Scientist: The target is a bacterial Pleckstrin homology domain-containing protein from Bacillales: MSQQVLFEKDEMIIKFTGLTMLAGLKKELRLPYKDIKGVETSGFKLHWLALRIGGTSLPNGYKAGRFVYKAERYFLHYSNPNNVVQLLLEGHDFDKVVIEVGKPKEIKNAILKRLEK

The starting design is a helical minibinder: DEAARIAFQLFINAQVARLFEEMGIEDEDDASRVVDYLQNNYDSPAGVERVIERFRRSPERFEAFLRFLRSLQ

A model of the two together, with the target as the first chain:
């Protein structure tokens, strides 16, 4: 399930509505560009020993919400882990954010453009 | 209770790790599927222990279960 991404002047915003908001227990996620230290579109795989702090994790591969593995804090929202953008963060509540989007490479490029000032 | 919920997740992780080690299975995607299934379908250590023991006694049933879980994707 692809999520809506909005680009504001100083931050990007990921919005969750309806069932996606309930599954991940979050209405929106604000990501200041200054906190974004890396952007990747490669496939994502959560370690199987990760702990689900809040949200949903199903055997069909759906992940939504807050997870922790070896002190790394994740926010995940995806059905297909190969259709995602992965955001590496510093100074934020999460260390990594992984969100399914319709066109991952286009979203990555849009983010990188905003990181250039 | 959050502490109890996290303790149960750790219990499930440990049970699945032991089962996979005993059976010589190293596929982490299968481990993830089994952990997710148990977390969503069981609410007690006793229930998890019973199903894990059934899989120990019948590797054929466990392999069929893994095929079922893979089909959900």
């Amino acid at each position: 399930m692809s999520q809506q991404v909005l680009f504001e002047k100083d931050e990007m915003i990921i919005k969750f509505t309806g069932l996606t908001m309930l599954a991940g227990l979050k209405k929106e996620l604000r990501l200041p560009y200054k906190d974004i230290k890396g952007v990747e579109t490669s496939g994502f795989k959560l370690h199987w020993l990760a702990l689900r702090i809040g949200g949903t994790s199903l055997p069909n591969g759906y992940k939504a919400g807050r997870f922790v593995y070896k002190a790394e804090r994740y926010f995940l929202h995806y059905s297909n882990p190969n259709n995602v953008v992965q955001l590496l963060l510093e100074g934020h509540d999460f260390d990594k954010v992984v969100i399914e989007v319709g066109k991952p490479k286009e979203i990555k490029n849009a983010i990188l453009k905003r990181l250039e000032k | 209770d959050e502490a109890a919920r996290i303790a149960f997740q750790l219990f499930i992780n440990a049970q699945v790790a032991r089962l996979f080690e005993e059976m010589g299975i190293e596929d982490e995607d299968d481990a993830s599927r089994v952990v997710d299934y148990l977390q969503n379908n069981y609410d007690s250590p006793a229930g998890v222990e019973r199903v894990i023991e059934r899989f120990r006694r019948s590797p054929e049933r466990f392999e069929a279960f893994l095929r079922f879980l893979r089909s959900l994707q």

How does it sit?

Colleague: Its first two helices surround the target's Trp48. The first also runs along target residues Leu49 to Ile53, while the second reaches Lys45, Ser57 to Pro59, and Lys63. The binder's far end rests on the Pro59–Asn60 loop. All structures and outcomes here are computed estimates, and none has been measured.

Scientist: Binder Asp36 hydrogen-bonds to Ser57, lies against Leu58 and Pro59, and forms a salt bridge with Lys63. How does Asp36Leu alter recognition?

Colleague: Predicted recognition worsens greatly, and no reliable pose emerges. Leucine can supply neither polar interaction, which probably explains it.

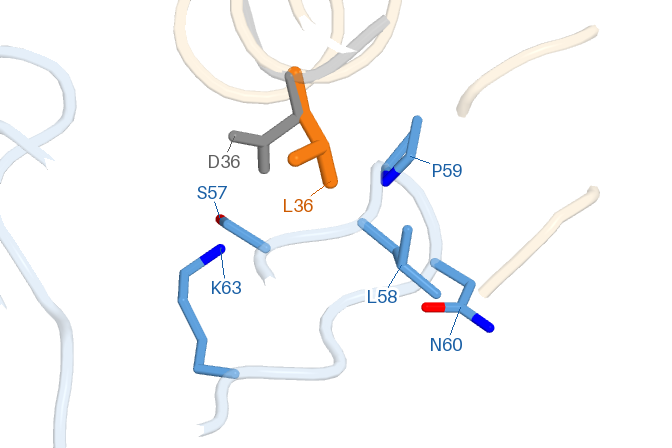
Asp36Leu overlaid on the earlier pose near Ser57 and Lys63, with the old side chain gray, the new orange and target residues blue. These views use one predicted model apiece and draw its polar contacts as dashes; the discussion ignores those that don't recur across predictions.

Scientist: Would Asp36Ser with Leu72Asn bind better or worse? Binder Leu72 rests on Pro59 and Asn60.

Colleague: Far worse, as modelled. Ser36 keeps the Ser57 hydrogen bond but loses the salt bridge, and Asn72 only grazes Asn60. Either loss could matter.

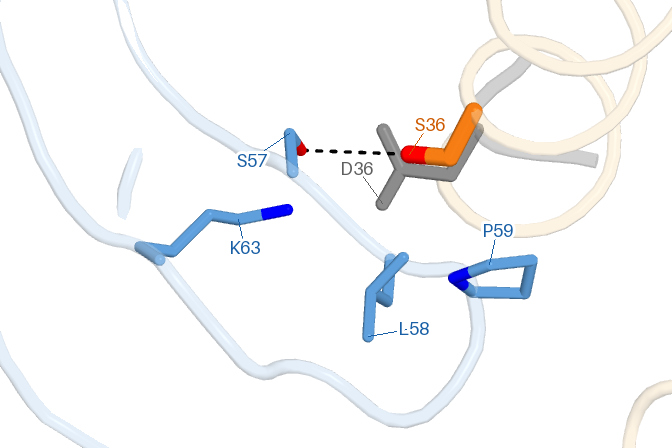
Asp36Ser with target Ser57, Leu58, Pro59 and Lys63.

Scientist: Binder Arg5 hydrogen-bonds to the backbone of Arg52 and Ile53, close to Arg52's like charge, and Ala17 touches Trp48. What happens with Arg5Tyr and Ala17Ser?

Colleague: Predicted binding stays about level. Tyr5 hydrogen-bonds to Arg52 and leans on Ile53, and binder Gln9 gains contact with Leu51, but Ser17 scarcely reaches Trp48. Gains and losses may cancel.

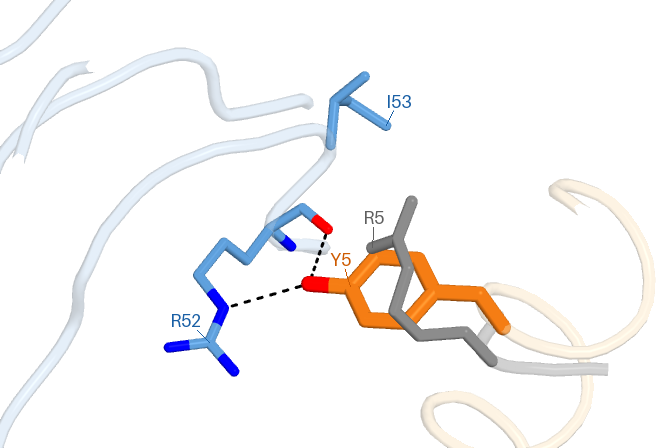
Arg5Tyr with target Arg52 and Ile53.

Scientist: Binder Ala31 also touches Trp48. Is binding gained or reduced with Ala31Gln plus Asp36Phe, at the Lys63 salt bridge?

Colleague: Sharply reduced in the prediction, with no dependable pose. Losing the aspartate again could suffice, so glutamine's effect is unknown.

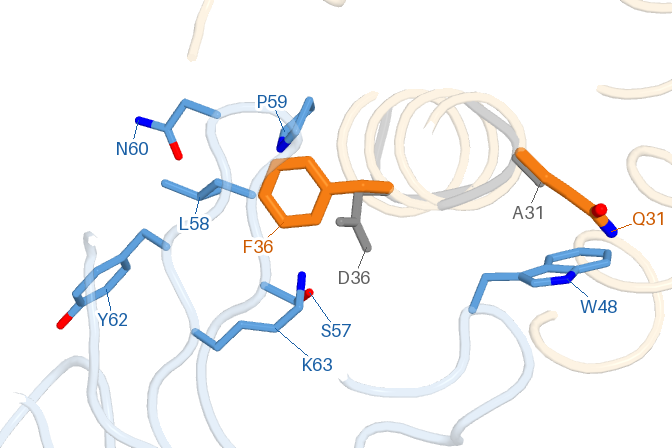
Asp36Phe and Ala31Gln overlaid on the earlier pose, near target Trp48, Ser57 and Lys63.

Scientist: Binder Glu28 lies against Trp48. Would Glu28Asp be an upgrade?

Colleague: Yes, a predicted upgrade, and it becomes the incumbent, the best design so far. Asp28 still touches Trp48, so the contacts don't explain the gain. Perhaps the shorter side chain fits more easily.

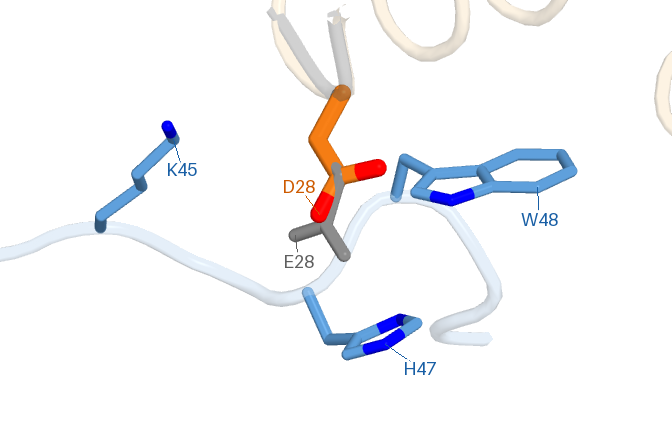
Glu28Asp with target Lys45, His47 and Trp48.

Scientist: Binder Asn40 hydrogen-bonds to Ser57's backbone. Can Asn40Glu out-bind the incumbent?

Colleague: No, it is expected to fall short. Glu40 merely brushes Ser57 and Leu58. Unlike an amide, its carboxylate cannot donate a hydrogen bond, which may be why that link disappears.

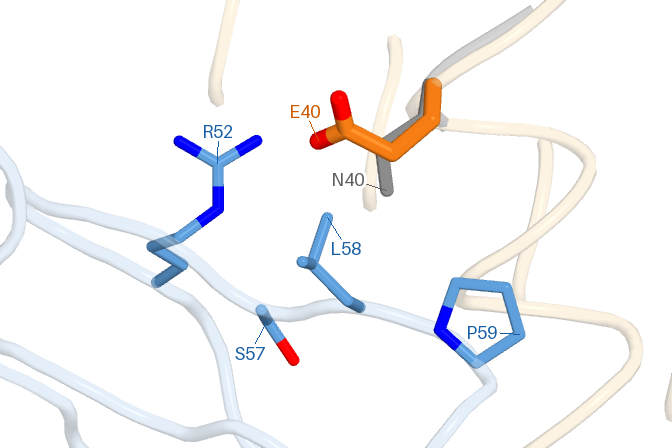
Asn40Glu with target Arg52, Ser57, Leu58 and Pro59.

Scientist: How does Ala31Ile alone, beside Trp48, alter recognition?

Colleague: Computed recognition is far poorer, without a convincing pose. Isoleucine branches right next to the backbone and may crowd the tryptophan.

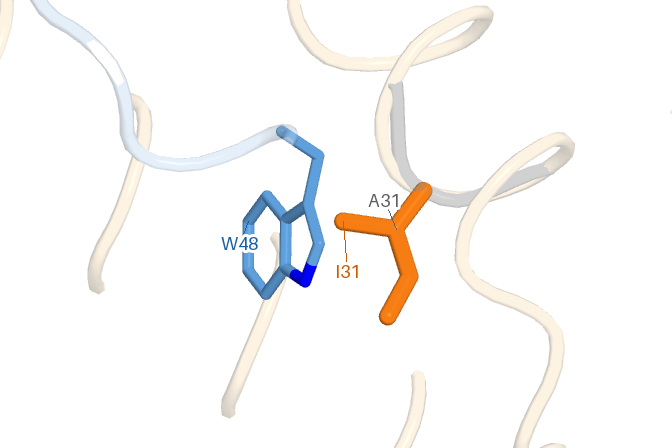
Ala31Ile overlaid on the earlier pose beside target Trp48.

Scientist: Binder Arg5 now hydrogen-bonds to Ile53's backbone, and Gln9 to Arg52's. Would Arg5Gln with Gln9Arg bind better or worse?

Colleague: Worse, by prediction. Gln5 makes no lasting contact. Arg9 keeps the backbone bond but puts positive charge against Arg52. Binder Ile6 reaches Leu51 and Gln39 bonds to Arg52, apparently without offsetting the lost contact or the repulsion.

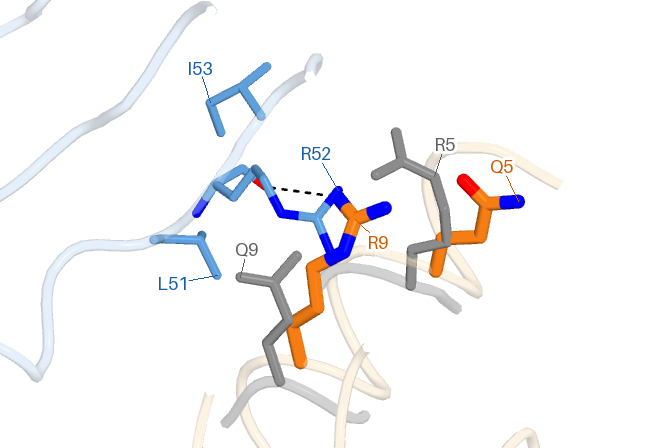
Gln9Arg and Arg5Gln with target Leu51, Arg52 and Ile53.

Scientist: In the incumbent, Leu72 rests on Asn60. What happens with Leu72Phe?

Colleague: Binding likely goes down. Phe72 still meets Asn60, so the contacts offer no clear reason, though a rigid ring may fit this loop less well.

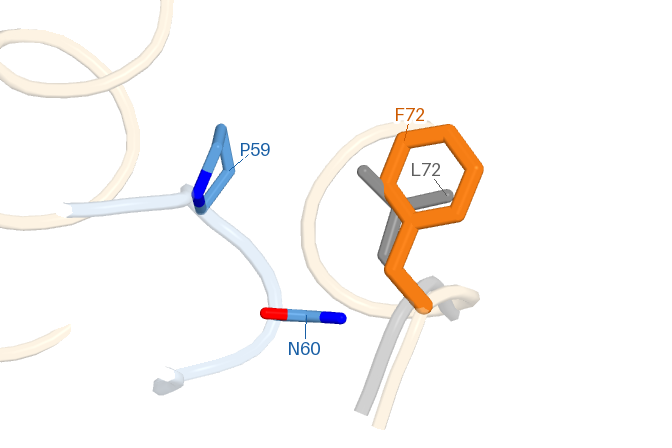
Leu72Phe with target Pro59 and Asn60.

Scientist: Is binding gained or reduced with Leu72Ile at that Asn60 contact?

Colleague: Reduced, as modelled. Ile72 hardly touches Pro59 or Asn60. Leucine and isoleucine are the same size, so shape seems to matter.

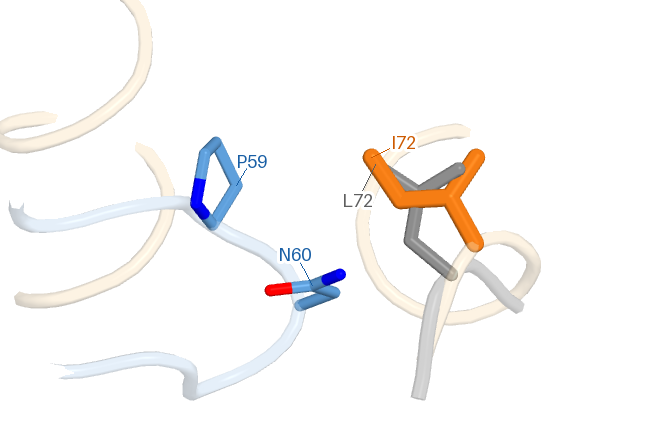
Leu72Ile with target Pro59 and Asn60.

Scientist: Binder Arg33 only grazes Pro59. Would Arg33Lys be an upgrade?

Colleague: No, more of a wash in the prediction, so Arg33 stays. Lys33 lies against Pro59 and hydrogen-bonds to its backbone, and Leu72 touches it too. Those extra contacts seem to add little.

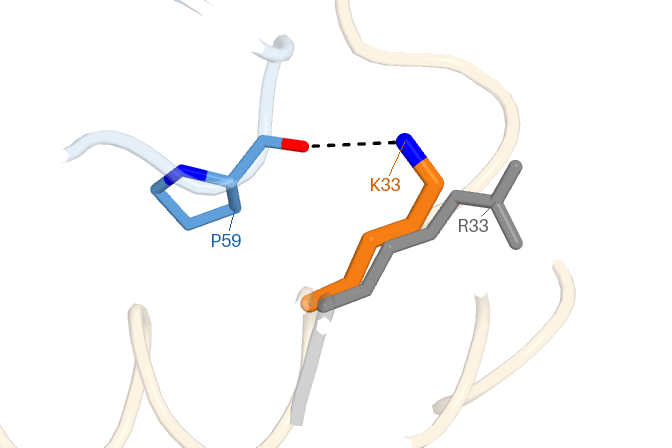
Arg33Lys with target Pro59.

Scientist: Binder Val16 and Asp28 both flank Trp48. Can Val16Lys with Asp28Glu out-bind the incumbent?

Colleague: No, it is predicted to fall far short. Lys16 hydrogen-bonds to the backbone of Trp48 and Ala50, and Glu28 to Trp48. However, binder Gln9 trades Arg52's backbone for its side chain, and Asn13 shifts its packing from Leu49 to Leu51. The first helix may be displaced, on top of undoing the earlier gain at 28.

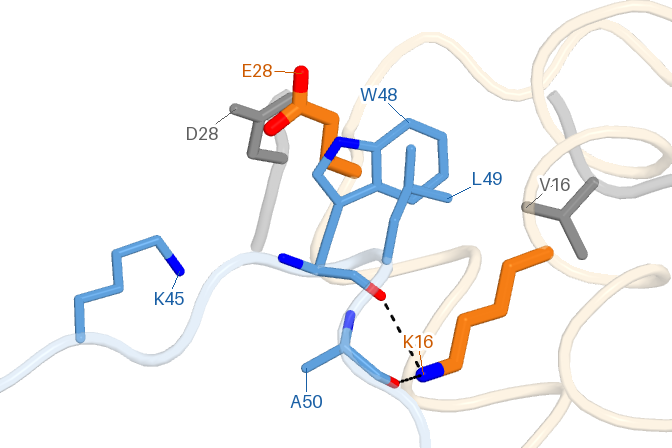
Val16Lys and Asp28Glu with target Lys45, Trp48, Leu49 and Ala50.

Scientist: How do Ala31Lys, next to Trp48, and Pro45Glu alter recognition? Binder Pro45, in the third helix, has no regular target contact.

Colleague: Predicted recognition improves, making this the incumbent. Lys31 lies against Trp48, and Glu45 stays clear of the target. A flexible, unbranched lysine can drape over an aromatic ring where isoleucine may not fit, but either replacement could be responsible.

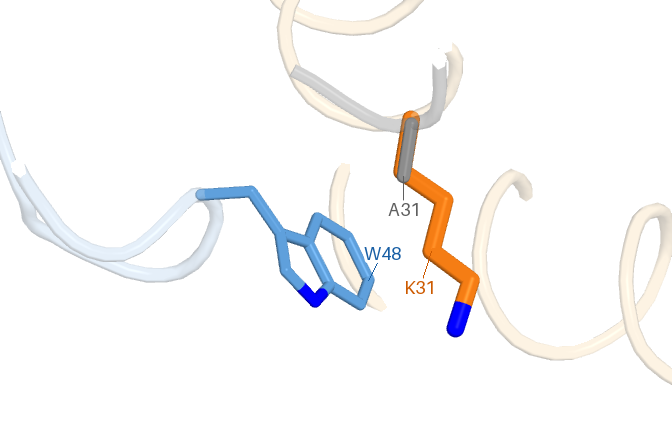
Ala31Lys with target Trp48.

Scientist: Binder Glu2 scarcely reaches Ile53, while Arg5 bonds to its backbone near Arg52. Would Glu2Phe with Arg5Asn bind better or worse?

Colleague: Better, as computed, and both carry forward. Phe2 settles on Ile53, Asn5 only brushes Arg52, and Gln9 gains contact with Leu51. Hydrophobic packing and relief of charge repulsion are both plausible causes.

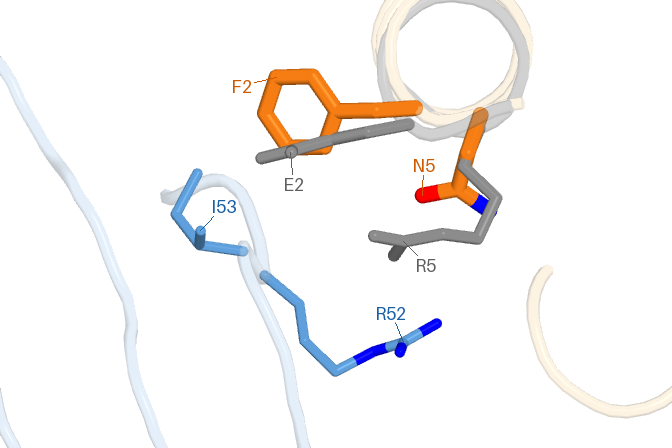
Arg5Asn and Glu2Phe with target Arg52 and Ile53.

Scientist: Binder Leu10 sits on Leu51, and Lys31 on Trp48. What happens with Leu10Phe and Lys31Phe?

Colleague: Binding likely drops steeply, and no trustworthy pose appears. Either ring might overfill its space.

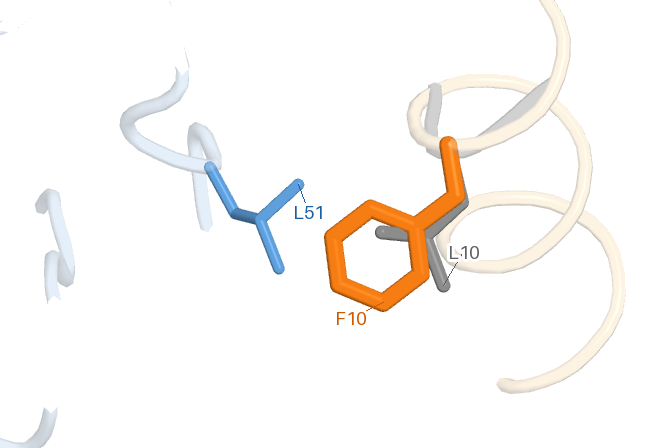
Leu10Phe overlaid on the earlier pose beside target Leu51.

Scientist: Binder Asn13 touches Leu49 and hydrogen-bonds to its backbone, and Asp28 adjoins Trp48. Is binding gained or reduced with Asn13Asp and Asp28Asn?

Colleague: Greatly reduced in the prediction, again with no reliable pose. Asp13 would lose the amide's hydrogen-bond donor and Asn28 its charge, and the two effects can't be separated.

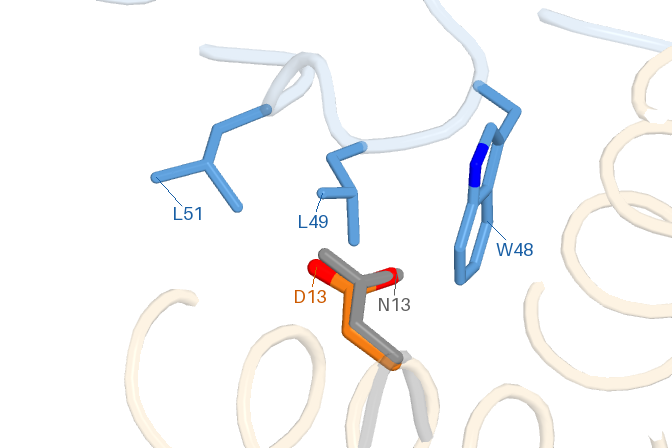
Asn13Asp overlaid on the earlier pose near target Trp48, Leu49 and Leu51.

Scientist: Would Ala17Lys, where the binder's alanine touches Trp48, be an upgrade?

Colleague: No, predicted binding is about the same, so Ala17 stays. Lys17 also contacts Trp48, suggesting room for a longer side chain but little reward.

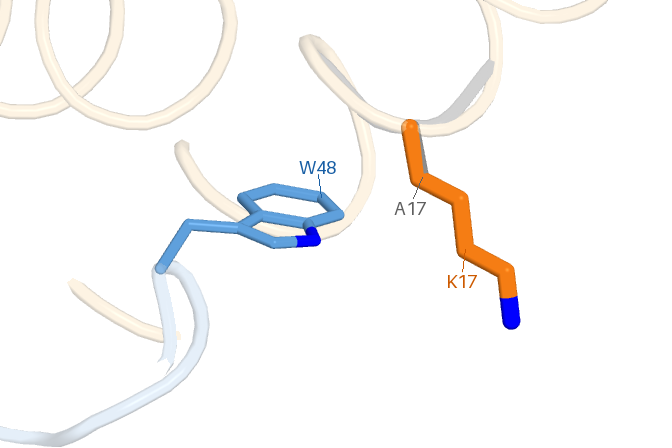
Ala17Lys with target Trp48.

Scientist: Leu72 now touches both Pro59 and Asn60. Can Leu72Phe out-bind this incumbent?

Colleague: No, as modelled it falls far short. Phe72 keeps both contacts, but binder Ala17 and Ser32 lose Trp48 while Phe20 meets it. The ring may shift how the whole binder sits.

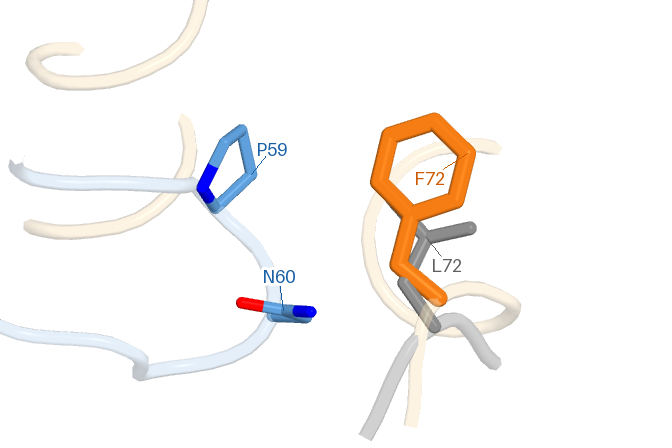
Leu72Phe with target Pro59 and Asn60.

Scientist: How does Ala17Lys, at Trp48, together with Leu72Ser, at that loop, alter recognition?

Colleague: Predicted recognition worsens. Lys17 still touches Trp48, but Ser72 hardly reaches Asn60. Since Ala17Lys alone changes little, losing the leucine is the likely cause.

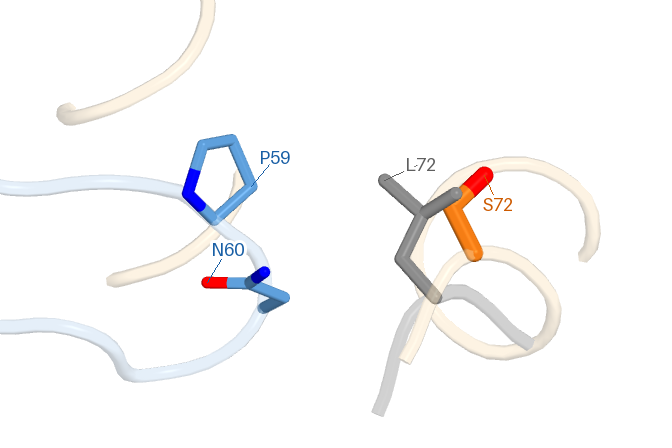
Leu72Ser with target Pro59 and Asn60.

Scientist: Which design is best overall?

Colleague: The one carrying Glu2Phe, Arg5Asn, Glu28Asp, Ala31Lys and Pro45Glu. It has a confidently modelled interface and is predicted to bind far better than the start: DFAANIAFQLFINAQVARLFEEMGIEDDDDKSRVVDYLQNNYDSEAGVERVIERFRRSPERFEAFLRFLRSLQ

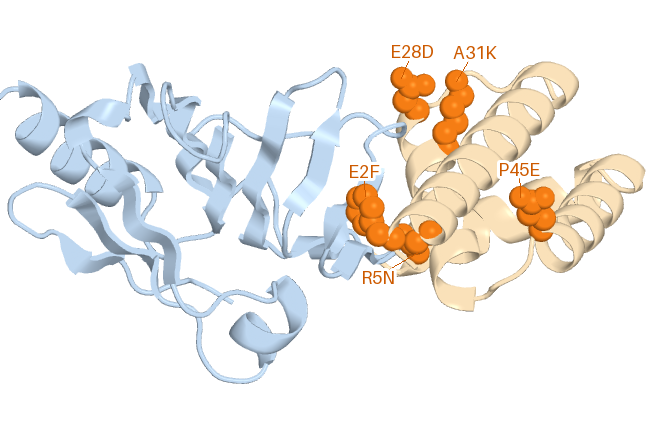
The final complex, with the target pale blue, the binder pale orange and side chains that differ from the start as orange spheres.

Scientist: So what does this target want from a binder?

Colleague: The predictions favor a close fit around its Trp48, made by binder Val16, Ala17, Asp28, Lys31, Ser32 and Val35, with Asp29 pairing with target Lys45 nearby. Aspartate beats glutamate at 28, and 31 accommodates alanine or lysine but not isoleucine.

Along the target's Leu49 to Ile53, the favored design has amides at binder positions 9 and 13 for backbone hydrogen bonds, Leu10 on Leu51, Phe2 on Ile53, and no arginine at 5 or 9 facing Arg52. Much of that rests on paired replacements, so it is less certain.

At the target's Ser57 to Lys63, the predictions favor Asp36 for its hydrogen bond and salt bridge, Asn40 for its backbone bond, and leucine at 72. They argue against removing the charge at 36, adding an acid at 40, or changing the shape at 72, even for another hydrophobic side chain.